Side-chain recognition between a minibinder and a winged helix regulator

A winged helix family transcriptional regulator from the Terrabacteria group posed a mixed chemical problem. Its site combined aromatic and aliphatic side chains with charged residues and a stretch of accessible backbone, so a partner had to cover a greasy surface without stranding the polar groups around it.

The target sequence, possibly a single domain of the protein: MPVELTYKEFELLRFMAARPGKVFTRETLLEQVWGYDYFGGARTVDVHIRRIRSKIEREGRTYIRTVRGVGYIFEPLENPDPHLAGGDPAPKGPSH

The starting minibinder, 64 residues long: SMKEFIFLLLASIYKSGPSIPVEGFARAIAPLGLSIEENKELLEKYGVEPTDELVKLYDELRNQ

Here is the predicted structure of the unmutated complex.
Amino acid sequence: MPVELTYKEFELLRFMAARPGKVFTRETLLEQVWGYDYFGGARTVDVHIRRIRSKIEREGRTYIRTVRGVGYIFEPLENPDPHLAGGDPAPKGPSH
Amino acid sequence: SMKEFIFLLLASIYKSGPSIPVEGFARAIAPLGLSIEENKELLEKYGVEPTDELVKLYDELRNQ
Repeated sequence: MPVELTYKEFELLRFMAARPGKVFTRETLLEQVWGYDYFGGARTVDVHIRRIRSKIEREGRTYIRTVRGVGYIFEPLENPDPHLAGGDPAPKGPSH
Repeated sequence: SMKEFIFLLLASIYKSGPSIPVEGFARAIAPLGLSIEENKELLEKYGVEPTDELVKLYDELRNQ
């Protein structure tokens, strides 16, 4: 399915996708993706995450999760089992 | 596999978006750690032309 991201949205996604399962603060994402001489606020990250989610997380698919009070994590979930209340991680997690 | 799943997502975005330069795509897939042959196979499987430029950028970036 075609997915149209801006270049900055793509750069944010690729940074996180390169490090699946790692939680990043908004401040770390701002610094690593926009650079540290960027003077916009960390809300820029929130806006870009929302735009990415709206474009790639359709039909029950999730890729980016909010870790409340901390930041964001790339952790794809294909919705493999609808009765795992709220999309419990897929059974094919990296290890058990 | 998780690598193939991530590759498919990135490839579909690259194919759809004229705003994504080839270097940006190569940087996105380099951390997956695929061999040059595996990279070419997945590119072909998911409909991205494995041009000489893309393969060269991938090879350079995965060695950093």

All structures and outcomes described here were model predictions, and none was tested experimentally.

The binder's first helix lay across the site, from target Pro76 at one end to target Val3 at the other. The following loop reached target Tyr7, and the second helix rested against target Phe10, Arg14 and Ala18. Each variant carried one or two swaps in the binder and was compared with the reference, the best design up to that point.

1. Ser19Leu/Ala28Trp was predicted to be a strongly affinity-reducing change. Binder Ser19 had hydrogen-bonded to the backbone of target Leu5, and binder Ala28 had sat against target Phe10 and Arg14. An indole may not have fitted where a methyl group did, but the variant had no reliable bound structure, and neither swap was tried alone.

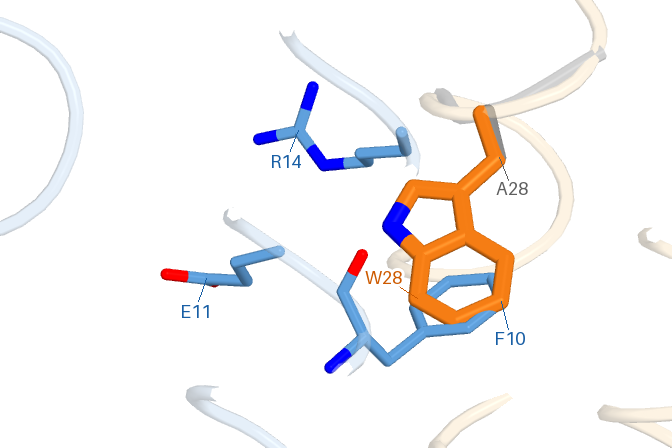
Ala28Trp is laid onto the earlier pose near target Phe10, Glu11 and Arg14, with the old side chain gray, the new one orange and target residues blue. Each close-up shows one of several predicted models, with close polar atoms joined by dashes; the description keeps to bonds found in a majority of the models.

2. Pro21Tyr bound far less favorably than the reference in the simulations. Binder Pro21 had rested on target Tyr7, and its replacement could not be placed with confidence. Proline restricts its own backbone, so the swap may have disturbed both a contact and the loop's shape.

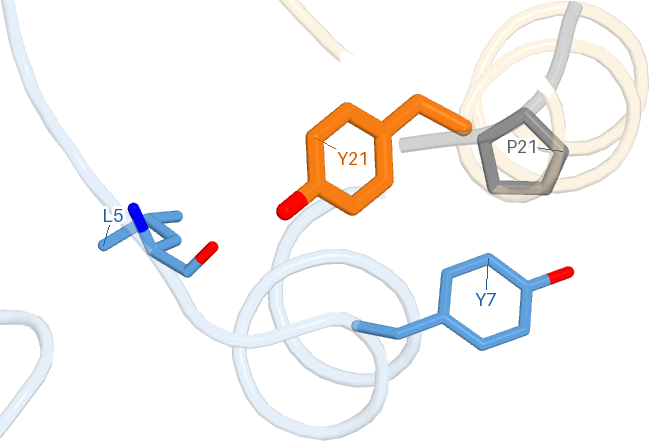
Pro21Tyr is overlaid on the earlier pose beside target Leu5 and Tyr7.

3. With Ile6Val/Ile20His, the modelled binder greatly underperformed the reference. Binder Ile6 had covered target Phe74, and binder Ile20 had met target Tyr7 and Phe10. Shortening one and making the other polar could each have weakened packing against these rings, although the new contacts were unresolved.

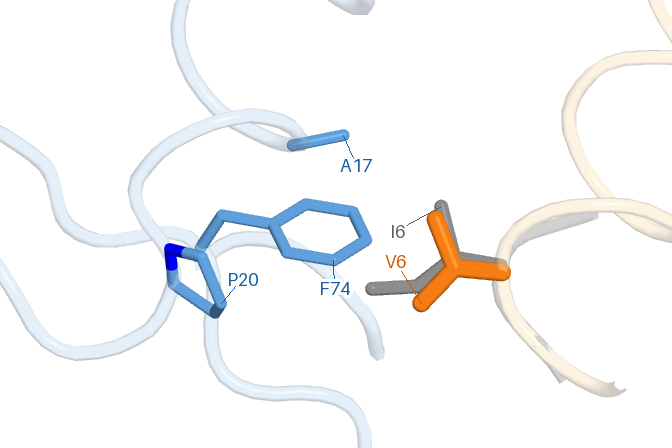
Ile6Val is superimposed on the earlier pose with target Ala17, Pro20 and Phe74.

4. Met2Asn was computed to be much weaker than the reference. The binder's flexible methionine had leaned on target Pro76. No dependable arrangement emerged for asparagine, whose short polar amide was plausibly a poor partner for that nonpolar ring.

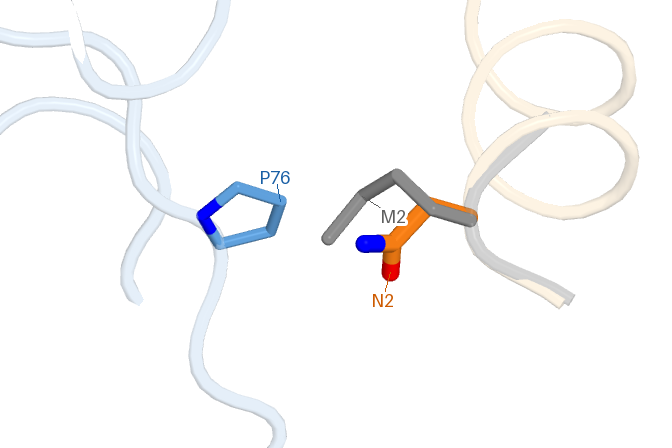
Met2Asn is laid onto the earlier pose next to target Pro76.

5. Predicted affinity following Ile13Phe turned out much lower. Binder Ile13 had nestled among target Val3, Leu5 and Phe10. Since phenylalanine is also hydrophobic, its size or flat shape was the likelier difficulty, though the geometry was too uncertain to demonstrate a clash.

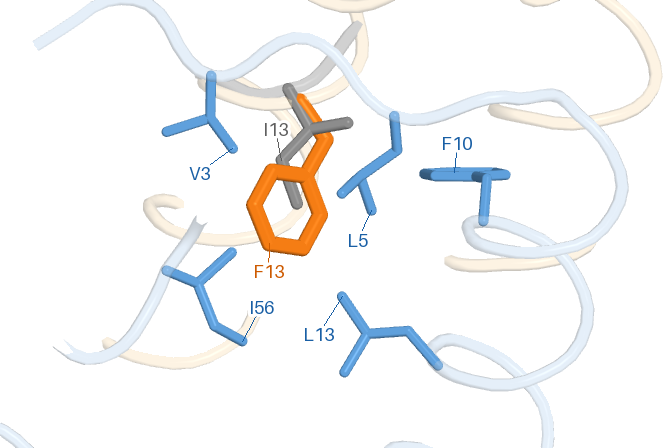
Ile13Phe is overlaid on the earlier pose among target Val3, Leu5 and Phe10.

6. Phe5Trp was expected to weaken binding greatly. Binder Phe5 had contacted target Tyr63, Pro76 and Glu78. The variant lacked a trustworthy bound position, perhaps because the larger ring system was hard to accommodate there.

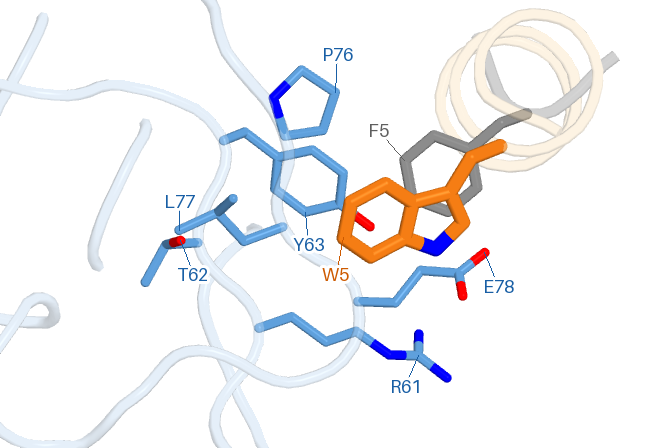
Phe5Trp is shown with target Tyr63, Pro76 and Glu78.

7. Leu9Arg/Ser16Asn was modelled as sharply affinity-reducing. Binder Leu9 had occupied a cluster formed by target Leu13, Ile56, Tyr63 and Phe74, while binder Ser16 had hydrogen-bonded to the backbone of target Val3. Putting a charge into that cluster was probably costly, but the paired swaps and uncertain structure left this unproven.

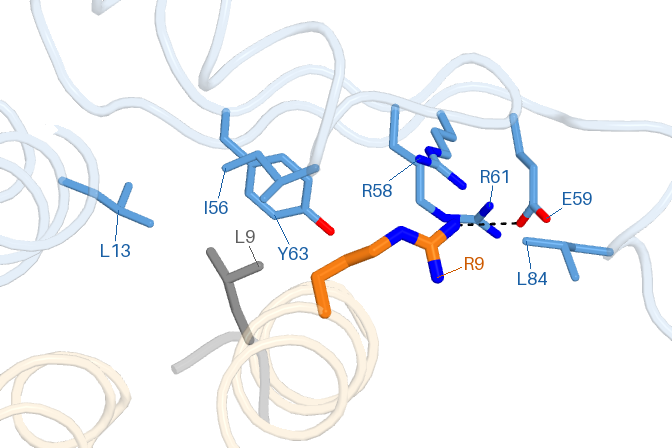
Leu9Arg appears with target Leu13, Ile56, Arg61 and Tyr63.

8. In the simulated complex, Met2Phe bound much less favorably than the reference. No reliable contact replaced that between methionine and target Pro76. With both an amide and an aromatic ring disfavored, this position seemed to suit a flexible nonpolar chain.

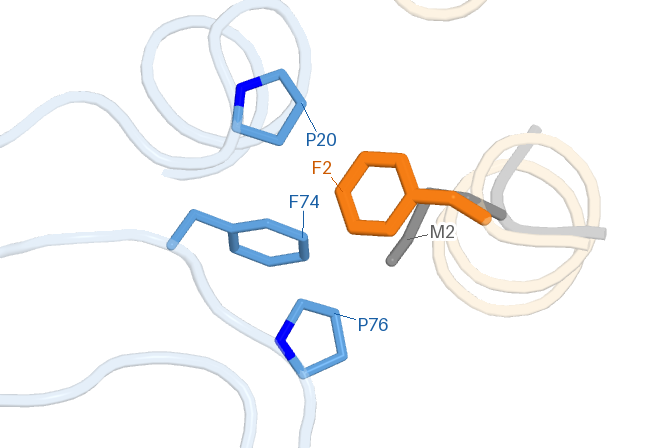
Met2Phe is drawn near target Pro20, Phe74 and Pro76.

9. The Ile6Val/Ser19Gly binder fell far short of the reference in the predictions and had no well-defined placement. Valine again shortened the side chain facing target Phe74, while glycine may have loosened the loop beside target Leu5. Neither position was varied alone, so their shares stayed unknown.

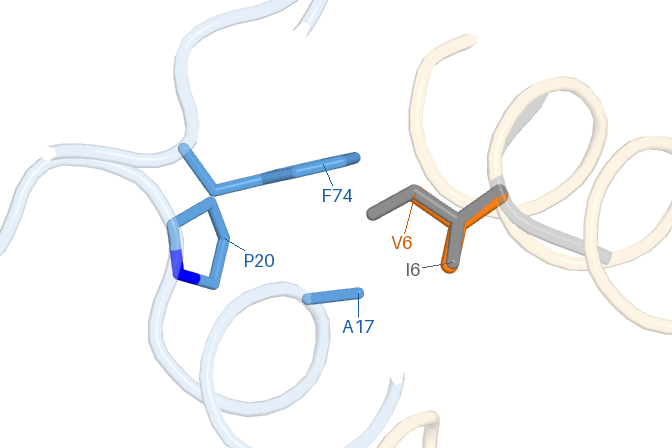
Ile6Val is set onto the earlier pose beside target Ala17, Pro20 and Phe74.

10. Leu9Ser/Arg27Glu came out far weaker than the reference in the calculations. Serine withdrew most of the side chain that had filled the cluster around target Ile56, and glutamate reversed a charge beside target Arg14. Any new attraction apparently failed to compensate, though no convincing complex was available to check.

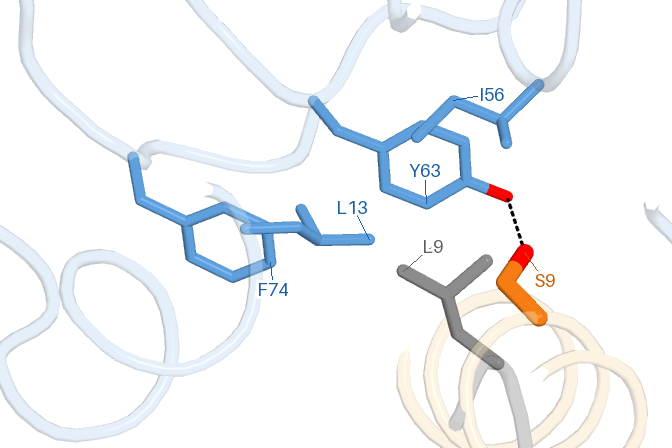
Leu9Ser is shown among target Leu13, Ile56, Tyr63 and Phe74.

11. After Leu10Ile, computed affinity was much lower. Binder Leu10 had lain against target Phe10, whereas the contacts of its isomer could not be established. Isoleucine branches closer to the backbone, which may have compromised its reach or its fit in the helix.

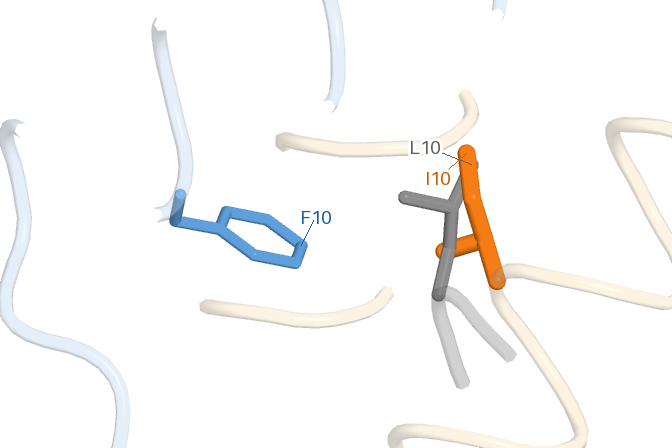
Leu10Ile appears beside target Phe10.

12. Arg27Lys/Leu54Ile was predicted to weaken binding severely, leaving the starting design as the reference. Binder Arg27 had touched target Arg14, while binder Leu54, in the fourth helix, had no persistent target contact. The variant's placement was uncertain, and the contacts did not explain so large a response to conservative swaps.

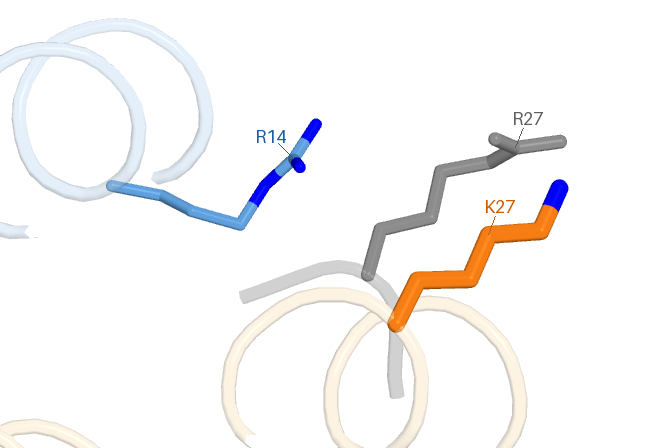
Arg27Lys is drawn with target Arg14.

13. Gly17Asn was an affinity-enhancing change in the model and became the reference. Where the loop glycine had made no steady contact, asparagine hydrogen-bonded to the backbone of target Val3 and Leu5 and lay against target Glu4 and Leu5. These bonds probably outweighed the losses nearby, as binder Ser16 released target Val3 and binder Leu9 left target Ile56. Binder Leu10 also reached target Arg14, while the like charge of binder Arg27 came close to that arginine.

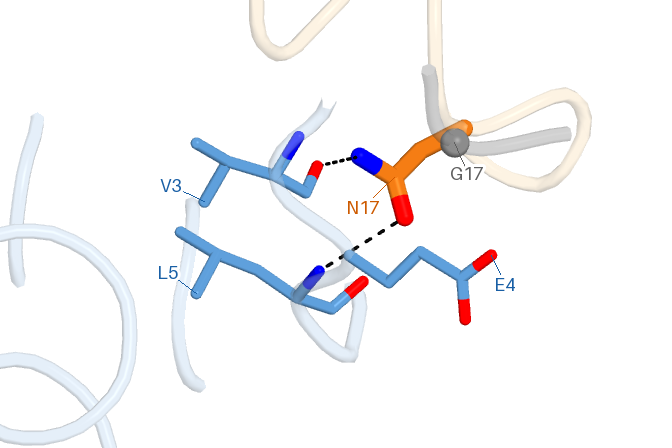
Gly17Asn is shown alongside target Val3, Glu4 and Leu5.

14. Pro21Leu bound far less favorably in simulations than the new reference. Leucine lost the proline's contact with target Tyr7, and binder Leu10 parted from target Phe10 and Arg14, although binder Leu9 and Ser16 regained contacts. As with tyrosine, the result suggested that proline helped to position the surrounding interface.

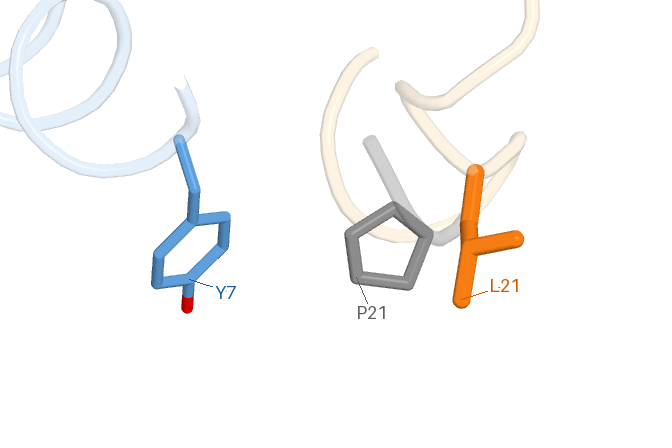
Pro21Leu appears next to target Tyr7.

15. With Ile13Leu, the modelled binder performed about like the reference, and the swap was not retained. Leucine touched the same target residues, Val3, Leu5 and Phe10. The position apparently accepted either aliphatic isomer more readily than an aromatic ring.

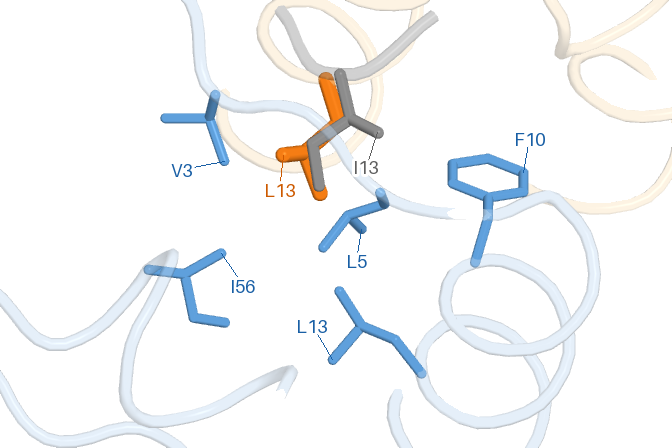
Ile13Leu is drawn among target Val3, Leu5 and Phe10.

16. Leu8Glu/Leu10Phe was predicted to be far stronger than the reference, and both swaps were carried forward. Binder Leu8 had lacked a steady partner, whereas glutamate formed a salt bridge with target Arg61. The new phenylalanine kept the leucine's contacts with target Phe10 and Arg14 and added target Leu13 and Ala17, while binder Leu9 returned to target Ile56. Charge pairing and broader coverage of the target helix could both have contributed, but were not separated.

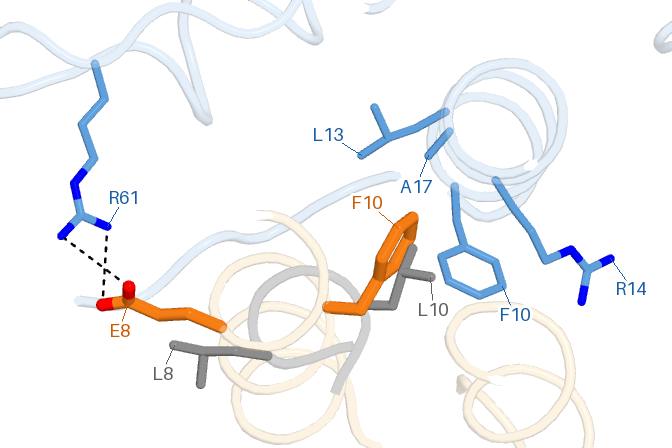
Leu8Glu/Leu10Phe is shown with target Phe10, Leu13, Arg14, Ala17 and Arg61.

17. Modelled affinity following Phe10Asp/Ile20Gly was much lower, and no credible complex emerged. Both binder side chains had covered target Phe10. Replacing one with a carboxylate and removing the other presumably deprived that ring of its hydrophobic partners.

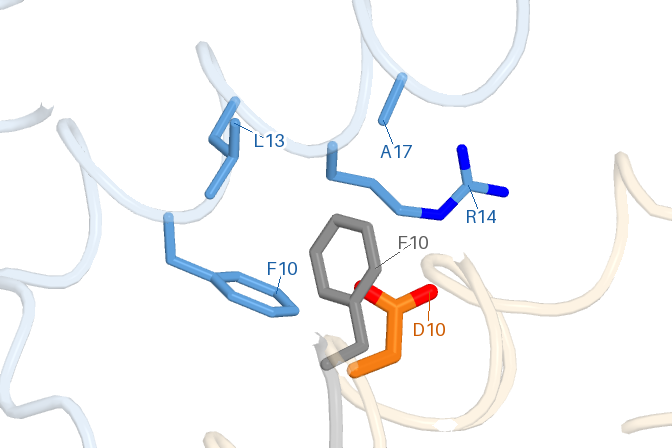
Binder Phe10Asp appears with target Phe10, Leu13, Arg14 and Ala17.

18. Phe5Thr/Asn17Thr was expected to strengthen binding, and the pair entered the reference. Binder Phe5 had by then rested on target Pro76, Leu77 and Glu78, whereas threonine only grazed target Tyr63 and Pro76. Binder Thr17 preserved the hydrogen bonds to the backbone of target Val3 and Leu5, and binder Ile13 lost touch with target Phe10. These contacts did not explain the gain, which could not be assigned to either swap.

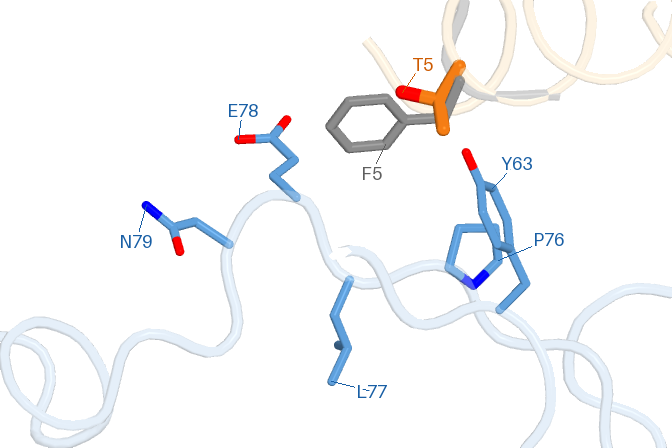
Phe5Thr is drawn near target Tyr63, Pro76, Leu77 and Glu78.

19. Ser16Tyr was computed to be roughly affinity-neutral and was not kept. In this reference, binder Ser16 touched target Pro2, Val3 and Glu4 and again hydrogen-bonded to the backbone of that valine. Tyrosine retained only target Pro2, suggesting that the bond was dispensable or that the ring compensated for it.

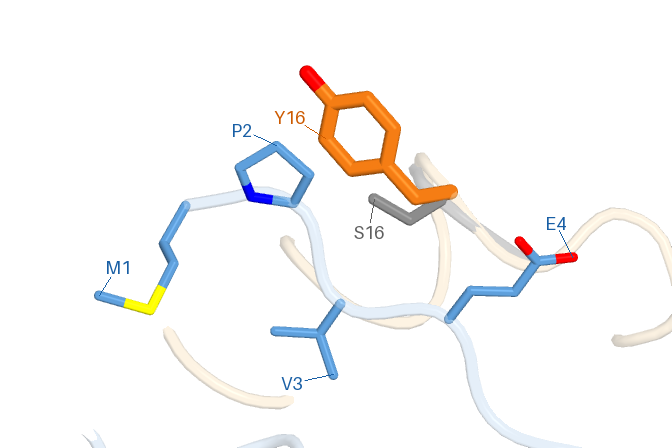
Ser16Tyr is shown beside target Met1, Pro2, Val3 and Glu4.

The best design overall was variant 18, which differed from the start by Phe5Thr/Leu8Glu/Leu10Phe/Gly17Thr. It was predicted to bind far better than the start, with a confidently modelled interface.

Its sequence: SMKETIFELFASIYKSTPSIPVEGFARAIAPLGLSIEENKELLEKYGVEPTDELVKLYDELRNQ

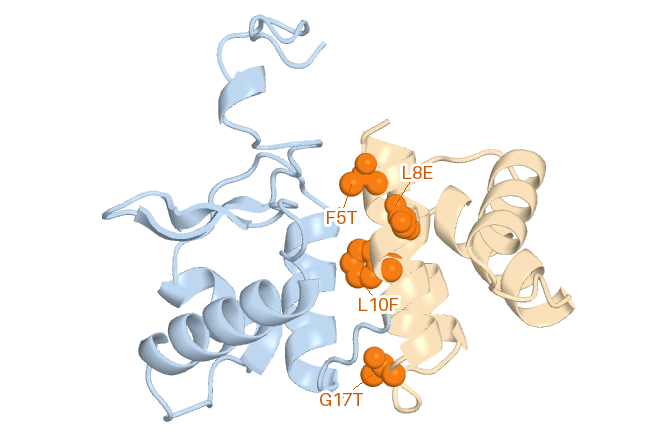
The whole final complex shows the target in pale blue and the binder in pale orange, with side chains that differ from the start as orange spheres.

The predictions favored a hydrophobic binder face with polar anchors beside it. On that face, binder Met2, Ile6 and Leu9 covered the region of target Pro76, Phe74 and Ile56, while isoleucine or leucine at binder position 13 met target Val3 and Leu5. Binder Phe10, Ile20 and Ala28 surrounded target Phe10, and binder Pro21 held target Tyr7. The favored anchors were asparagine or threonine at binder position 17, bonded to the target backbone, and glutamate at position 8, paired with target Arg61, though that glutamate was only assessed together with binder Phe10. Binder position 5 did not require a ring, and position 16 tolerated one.

The models disfavored tryptophan at binder position 5, isoleucine at 10, phenylalanine at 13, and every replacement tried for binder Met2 or Pro21. On the less direct evidence of paired swaps, they also argued against polar or much smaller residues at binder positions 9, 10 and 20, which faced the target's hydrophobic center.